# A nanobody against a Pseudoalteromonas orphan protein

A cysteine sits in a largely helical patch of this orphan protein from Pseudoalteromonas, with charged residues and a short polar loop nearby. The binder for this patch is a 112-residue nanobody.

Target sequence: MRILIVAAVIIAAYLGYQHFDNQTRQNAFNTLLETIDVQPINQFELKQSLNTQVEARCQAIGTDETNLEKMEECLNLIHTYQDECELQIFRLAPVEFDNGSEAIDYGKRYQKCVLSNQFAYLVDTKTI

Starting nanobody: EVQLVESGGGLVQAGGSLRLSCVASGITLSDFLTAWYRQPPGNERDWVATIRGSNTDYADSVKGRFTVSRDNAKNTLYLQMNSLEPEDTATYYCWDIIDDIWGQGTLVTVSS

The two are predicted to dock like this:
């Protein structure tokens, strides 16, 4: 009896943590943008937050749409093209961003670059 | 100023072929990620084909019928559309992802 209750609590806590972590990662870029008025964001931090966000959106296909094959295809697309998209999109970008609208512009173009195929629906044109 | 201009659309019977062109000015298409999208009447814009350097990729609905290519000397992207079906009726757009620039679109109507 006690062992089954403890196991159920641990499982519930783990599932709750997984959900919260996934939601946080899906908003990583937006969260980083909230600090730009306080301090500049370097190009490396911006790229890391963008990559965290797009990967989490691909992973959500496996949990929210229950389609593991589509999730893996989405992740493979990102990993195949992320280096090229970083190079091409950021070729003239500043080393540091202190302007939110500029950071949003580069972020949107990067996300569209890595997810330009059938996964474009994961890139919301109204929000990054 | 960067500009993309699509051309080559028109009315064609089912089973026919068309070649669309997208001419870029103010930017070089070489090594850029560029794509074709289409917007059927009353619907959202759908992905058709992508070209990244020498790599091409296609939507399942057009695979084997459409071919995307690039002529770097003419700074032009092409979409060869064969075995056209009425479901291919749409306004076709080219997209330069690097500069986030769309062309004005060219209408393709496929009659049954």
């Amino acid at each position: 009896m006690r062992i089954l209750i403890v196991a159920a609590v641990i499982i519930a806590a783990y599932l709750g943590y997984q959900h919260f972590d996934n939601q946080t990662r899906q908003n990583a870029f937006n969260t980083l943008l909230e600090t730009i008025d306080v301090q500049p964001i370097n190009q490396f931090e911006l790229k890391q937050s963008l990559n965290t966000q797009v990967e989490a959106r691909c992973q959500a296909i496996g949990t929210d749409e229950t389609n593991l094959e589509k999730m893996e295809e989405c992740l493979n697309l990102i990993h195949t093209y992320q280096d090229e998209c970083e190079l091409q999109i950021f070729r003239l970008a500043p080393v540091e961003f202190d302007n939110g609208s500029e950071a949003i512009d580069y972020g949107k173009r990067y996300q569209k670059c890595v997810l330009s195929n059938q996964f474009a629906y994961l890139v919301d044109t109204k929000t990054i | 100023e960067v500009q993309l201009v699509e051309s080559g659309g028109g009315l064609v019977q089912a089973g026919g072929s068309l070649r669309l062109s997208c001419v870029a000015s103010g930017i070089t298409l070489s090594d850029f990620l560029t794509a074709w999208y289409r917007q059927p009447p009353g619907n959202e814009r759908d992905w058709v084909a992508t070209i990244r350097g020498s790599n091409t990729d296609y939507a399942d609905s057009v695979k084997g019928r459409f071919t995307v290519s690039r002529d770097n000397a003419k700074n032009t992207l092409y979409l060869q559309m064969n075995s056209l079906e009425p479901e291919d009726t749409a306004t076709y757009y080219c997209w330069d992802i690097i500069d986030d620039i769309w062309g004005q679109g060219t209408l393709v109507t496929v009659s049954s």

All structures and binding outcomes here are computed, not measured. Numbering runs sequentially along each chain, with no antibody scheme. Mutations are always in the binder and are made on the parent sequence, meaning the best design so far.

## The CDRs around target C113

Design 1 is L33Y+T50L+D99Y+D100V. In CDR1, L33 rests on target C113, and in CDR2, T50 hydrogen-bonds to target N117. In CDR3, D99 grazes target R109, while D100 lies against it and forms a salt bridge with target K112. Predicted binding verdict: much worsened. No reliable pose emerges. Removing two polar interactions may contribute, but the four mutations cannot be separated.

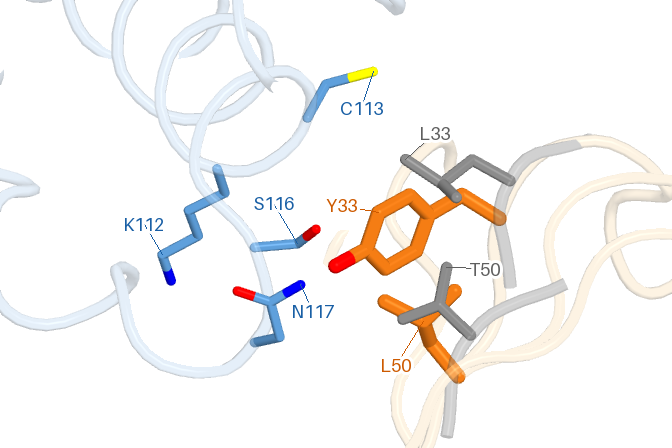
L33Y and T50L, with old side chains in gray, new ones in orange, and target K112, C113, S116 and N117 in blue. The close-ups each come from a single predicted structure, whose polar contacts are dashed; the text goes by what most predictions agree on, which may be fewer bonds.

Design 2 is D31S+R52F+D57N+I98Y. D31 has no stable partner, whereas R52 lies against target Y81 and hydrogen-bonds to target S116 and the C113 backbone. D57 bonds to target N117, and I98 contacts target Q88 while its backbone bonds to target R109. The predicted effect on binding is strongly detrimental, and the complex is uncertain. One possible cause is that phenylalanine cannot replace arginine's hydrogen bonds.

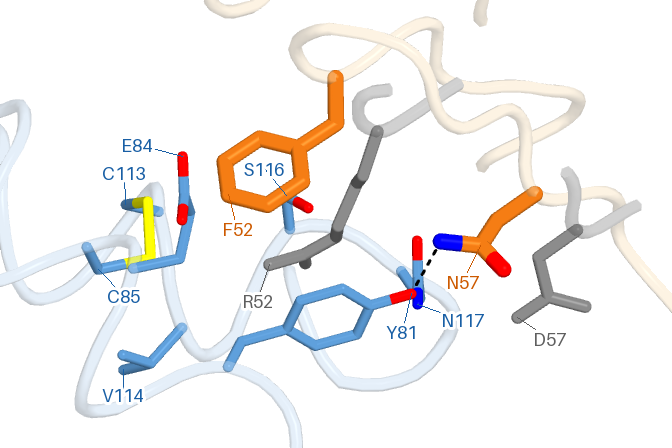
R52F and D57N with target Y81, C113, S116 and N117.

Design 3, R52Q+N55V+I97L+D100N, changes the same arginine, the uncontacted N55, the salt-bridging D100, and I97, which touches target K112 and C113. The combination appears highly detrimental to modelled binding. The nanobody finds no dependable placement, perhaps because neutral amides are weak substitutes for the charges at 52 and 100.

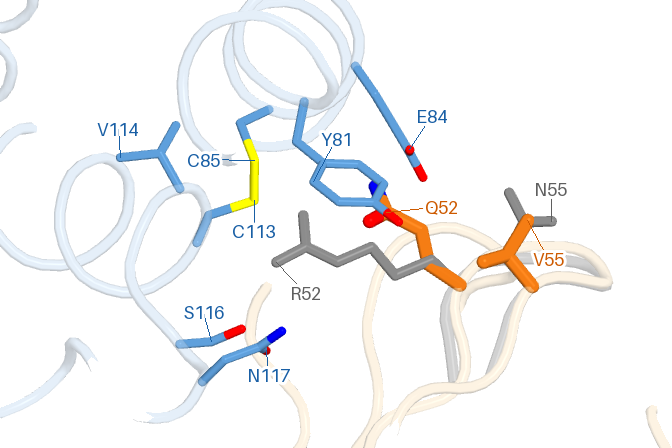
R52Q and N55V laid onto the parent's pose, near target Y81, C113 and S116.

Design 4 is L33Q+R52H+D57S+D99K. L33 and R52 both reach target C113, D57 bonds to target N117, and D99 skims target R109. This variant shows poorer predicted binding. Q33 bonds to target N117 and the C113 backbone, but H52 keeps only the contact with target Y81. S57 makes faint contacts and K99 no steady ones. Binder D100 also loses its salt bridge and sits near the like charge of target D105. These losses seem to outweigh the gains.

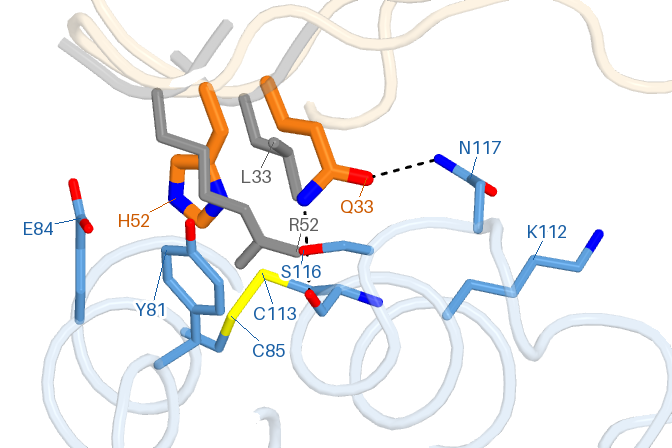
R52H and L33Q among target Y81, C113, S116 and N117.

Let's talk about design 5, D31R+F32Y+L33I+R52W. D31 has no regular contact, F32 just reaches target Q88 and R91, and L33 and R52 meet target C113. The set is predicted to hurt binding badly. With no trustworthy pose, the cause is open, though tryptophan probably cannot span arginine's polar partners.

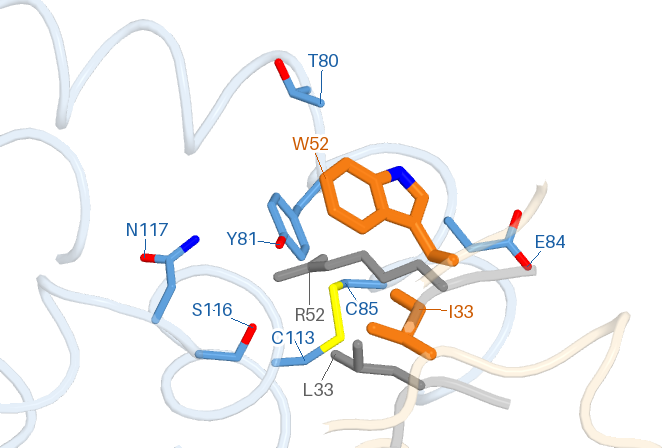
R52W and L33I beside target Y81, E84, C113 and S116.

## CDR3 on the helices, CDR2 at the loop

Design 6 is T50S+I98L. T50 hydrogen-bonds to target N117, and I98 meets target Q88 and R109. Binding verdict in the model: improved. S50 and L98 preserve those interactions, and binder I97 gains a contact with target R109. Serine retains the hydroxyl and leucine the hydrophobic bulk, so losing the branch beside the backbone may ease the fit at either position. This becomes the parent sequence.

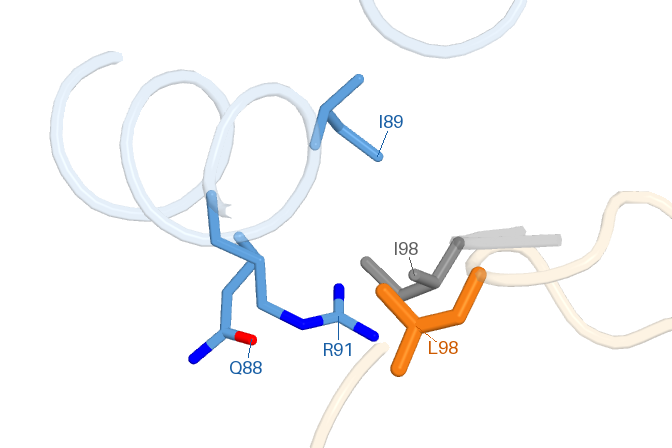
I98L with target Q88, I89 and R91.

Design 7 is I97E+D99S. I97 now lies against target R109, K112 and C113, while D99 brushes R109. The computed effect on binding is detrimental. E97 keeps only the C113 contact, S99 has no stable partner, and binder D100 comes away from target R109. Despite the positive charges nearby, glutamate forms no salt bridge, suggesting that position 97 uses the nonpolar stems of those side chains.

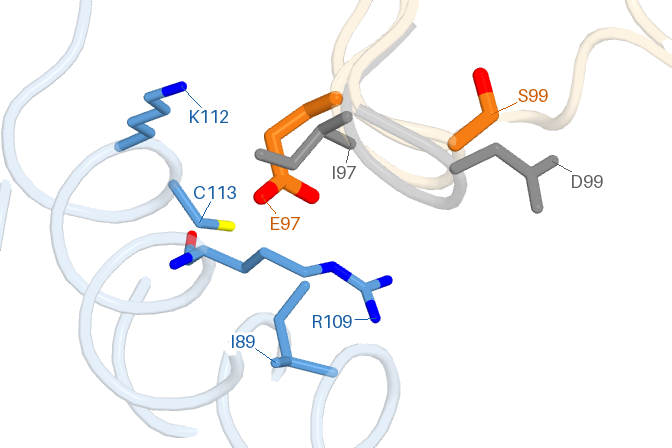
I97E and D99S near target R109, K112 and C113.

Design 8, R52P+L98Y, replaces the arginine linking target Y81, C113 and S116 and the leucine against target Q88. The pair appears severely detrimental to predicted binding. No clear pose results. Proline removes the hydrogen-bond donors and constrains CDR2, and tyrosine may be too bulky at 98.

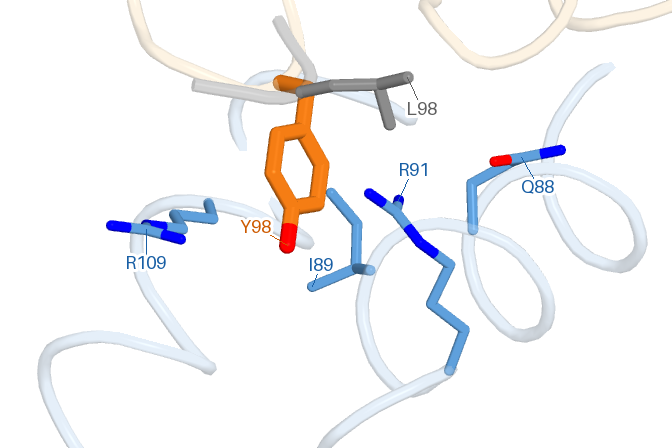
L98Y beside target Q88, I89, R91 and R109.

Design 9, S50R+D57L, changes both residues that hydrogen-bond to target N117. The variant shows far poorer modelled binding and cannot be placed reliably. Leucine has no polar group to offer, and arginine may crowd a space that accepts serine or threonine.

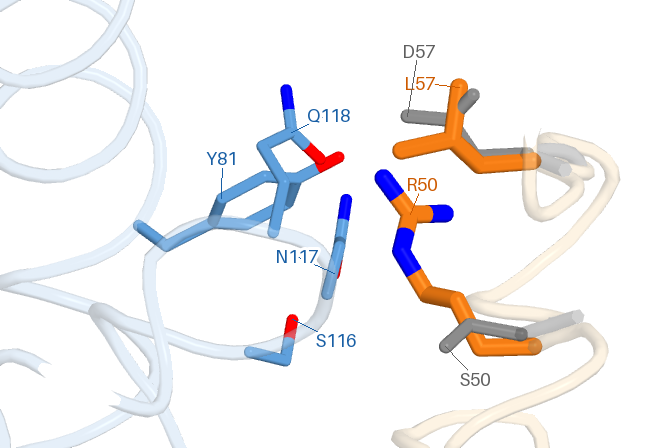
S50R and D57L with target Y81, S116, N117 and Q118.

Let's turn to design 10, R52T+L98M, which again alters the contacts with target Y81, C113, S116 and Q88. It is expected to hurt binding greatly. The pose is unresolved. Threonine is probably too short to reach arginine's partners, although a cost from methionine cannot be excluded.

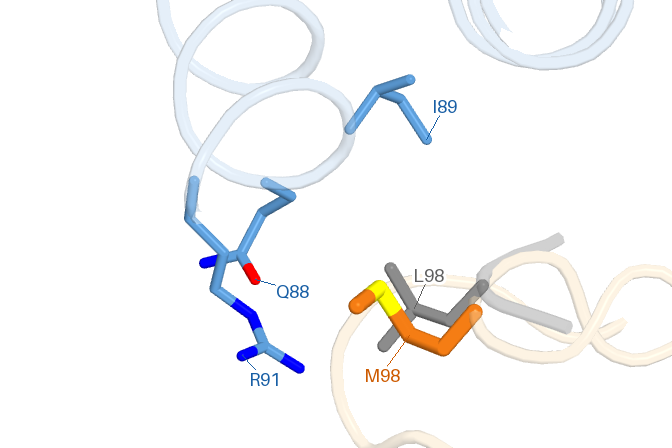
L98M near target Q88, I89 and R91.

## The target helix from Y81 to I89

Design 11 is F32L+R52Y+L98I+D100Y. In this parent, F32 nestles against target E84, C85, Q88 and C113. R52 and L98 have their usual partners, and D100 pairs with target K112 while lying near target D105. Computed binding verdict: much worsened. No credible complex forms. Isoleucine at 98 supports a pose in the starting design, so the other three mutations are likelier causes.

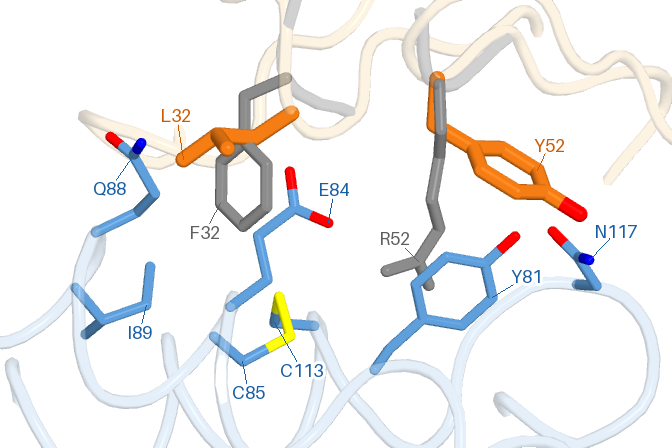
F32L and R52Y laid onto the parent's pose, with target Y81, E84, Q88 and C113.

Design 12, D57Y+D100E, changes the aspartates that engage target N117 and K112. The effect on predicted binding is unfavorable. Y57 contacts target L77, S116 and Q118 and hydrogen-bonds to target Y81. However, E100 makes no salt bridge, I97 leaves target K112 and C113, and L98 loses its backbone bond. The gains in CDR2 apparently do not repay a looser CDR3, and keeping the charge at 100 does not guarantee its pairing.

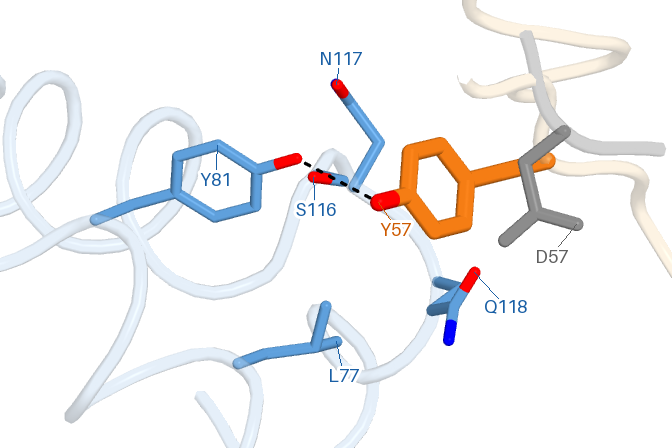
D57Y among target L77, Y81, S116, N117 and Q118.

Design 13, F32T+R52S, replaces the ring against target E84, C85, Q88 and C113 and the arginine against target Y81. It appears very detrimental to computed binding. The docking is uncertain, plausibly because two small side chains leave this surface uncovered.

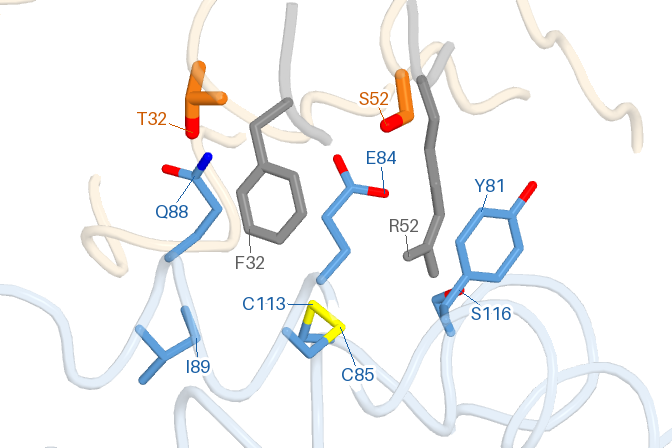
F32T and R52S laid onto the parent's pose, beside target Y81, E84, Q88 and C113.

Design 14 is F32Y+T34L+T56P+D57N. F32 covers the same helical patch, T34 and T56 have no steady target contacts, and D57 bonds to target N117. The variant shows better predicted binding. Y32 retains most of the ring's contacts and adds a hydrogen bond to target E84. L34 and P56 stay off the target, and N57 touches it only lightly. Binder Y37 gains a bond to the target N117 backbone and L98 reaches target I89, though W95 and I97 lose some packing. The new hydroxyl may help, as may indirect shaping of the loops. All four mutations enter the parent sequence.

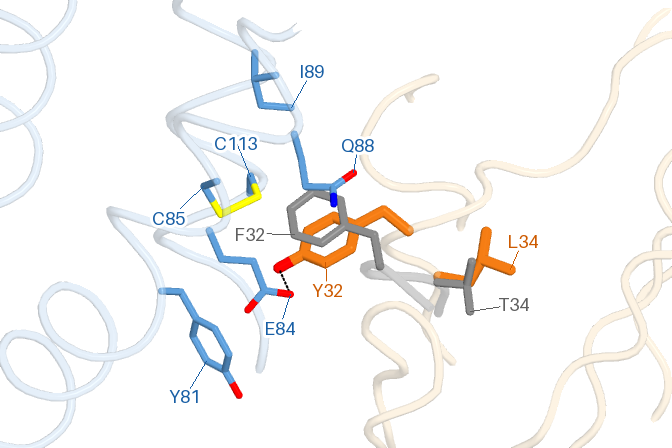
F32Y and T34L with target E84, C85, Q88 and C113.

Let's consider design 15, Y32F+D99E. Y32 hydrogen-bonds to target E84, and D99 currently has no stable partner. The pair is predicted to hurt binding. F32 keeps the packing without the bond, and E99 forms a salt bridge with target R91. The pose shifts, breaking the bonds from binder Y37 and S50 to target N117. The new bridge may draw the nanobody out of position, though the missing hydroxyl could also matter.

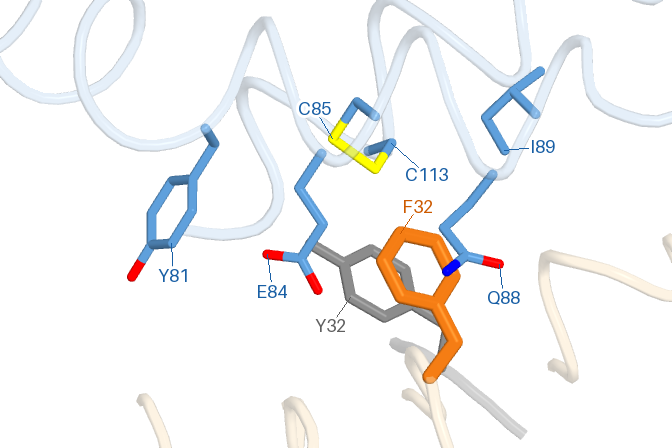
Y32F near target E84, C85, Q88 and C113.

## The CDRs and the neighboring framework

Design 16 is L33A+S54D. L33 leans on target C113, and S54 makes no consistent contact. Modelled binding verdict: improved. Neither new residue steadily touches the target, and Y32 loses its bond to target E84. In the framework, however, binder Y37 gains packing against target N117 and T127, and binder E44 against target I128. A smaller residue at 33 might let the framework settle closer, but direct contacts do not explain the gain. Both mutations are carried forward.

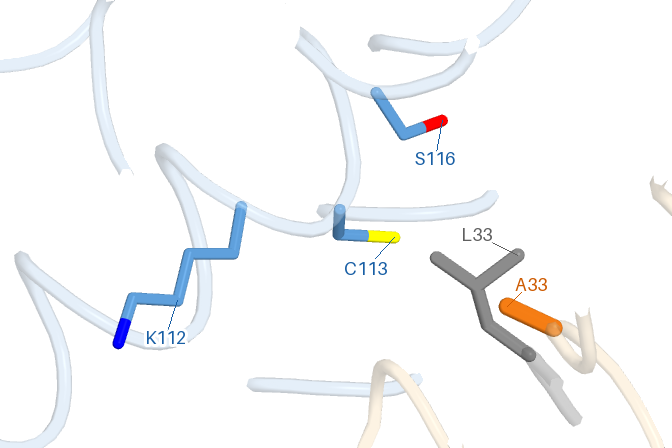
L33A beside target K112, C113 and S116.

Design 17 is Y32W+R52M. Y32 rests on target E84, Q88 and C113, and R52 still bonds to target C113 and S116. The predicted effect on binding is strongly detrimental, leaving no dependable pose. Methionine offers length without hydrogen-bond donors, and tryptophan may overfill position 32.

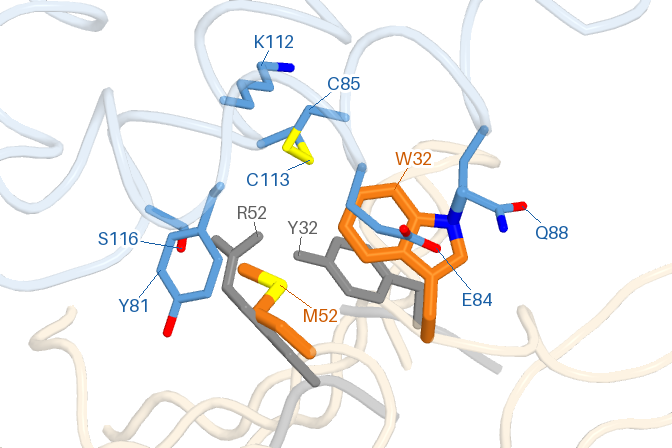
Y32W and R52M with target Y81, E84, Q88, C113 and S116.

Design 18, Y32F+P56T, reverts the tyrosine on that same patch and a proline with no stable target contact. It appears inconsequential for predicted binding, and the parent sequence stays. F32 contacts target E84, C85, Q88 and C113, while T56 remains unengaged. Neither the hydroxyl nor the proline seems essential in this background.

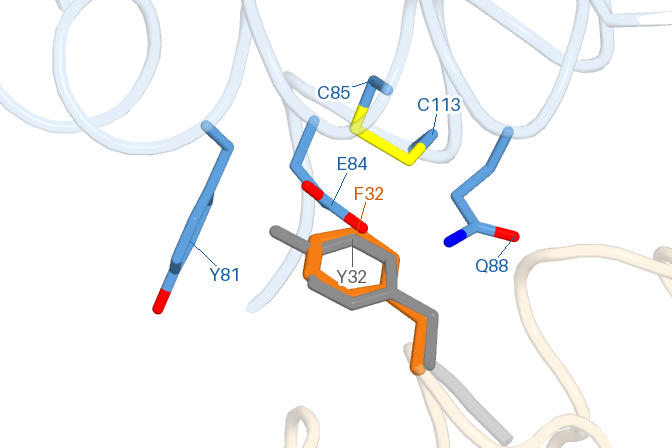
Y32F among target Y81, E84, C85, Q88 and C113.

Design 19 is R52F+W95K+D99P+D100V. R52 holds its three partners, and W95 lies against target K112, A120 and D124. The D99 backbone bonds to target R109, and D100 pairs with target K112. The variant shows far poorer computed binding, with no reliable complex. Several polar interactions are at risk together, and K95 may repel target K112.

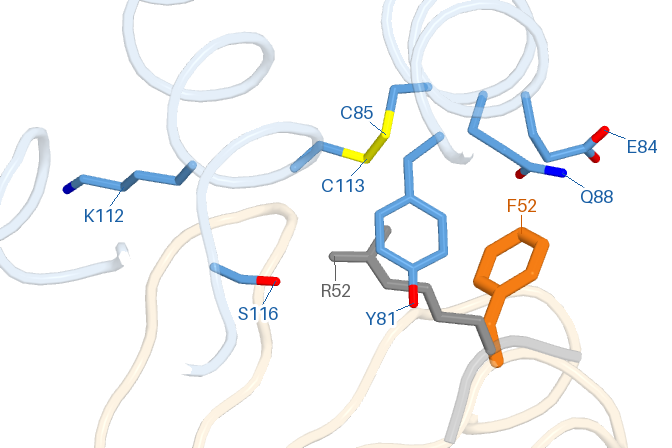
R52F laid onto the parent's pose, near target Y81, C113 and S116.

## The whole interface

Design 16 is the best overall, with a confidently modelled interface and far better predicted binding than the start. It carries F32Y+L33A+T34L+T50S+S54D+T56P+D57N+I98L.

Final nanobody: EVQLVESGGGLVQAGGSLRLSCVASGITLSDYALAWYRQPPGNERDWVASIRGDNPNYADSVKGRFTVSRDNAKNTLYLQMNSLEPEDTATYYCWDILDDIWGQGTLVTVSS

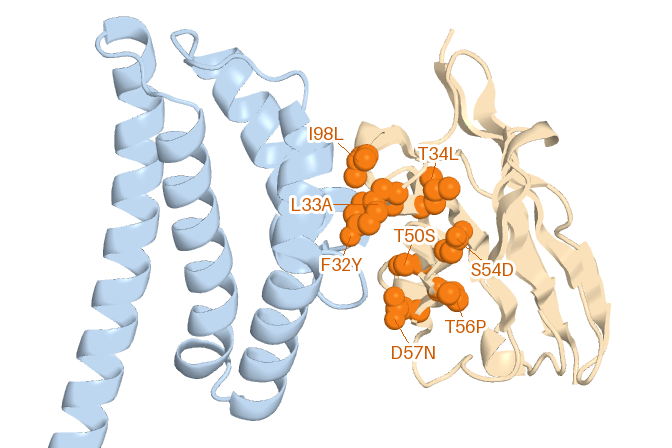
The final complex, with the target in pale blue, the binder in pale orange and side chains that differ from the start as orange spheres.

The predictions favor arginine at binder position 52, where one side chain lies against target Y81 and hydrogen-bonds to target C113 and S116. They also favor aspartate at 100, paired with target K112. Every design replacing either residue fares worse, although each carries other mutations too.

Around these, the models prefer tyrosine or phenylalanine at 32 against the target helix, and a small hydroxyl side chain at 50 for target N117. In CDR3 they favor hydrophobic W95, I97 and L98, covering target K112, Q88 and I89. Alanine suffices at 33, and asparagine at 57 bonds to target Y81. Binder framework residues Y37, E44, R45, W47 and W102 extend the interface over the target's loop and C-terminal end, though no mutation tests them.

The predictions argue against combinations that put large residues at 50, tyrosine at 98 or a charge at 97. They also disfavor a new hydrogen bond or salt bridge when it comes with the loss of several established contacts around target K112, C113 and N117.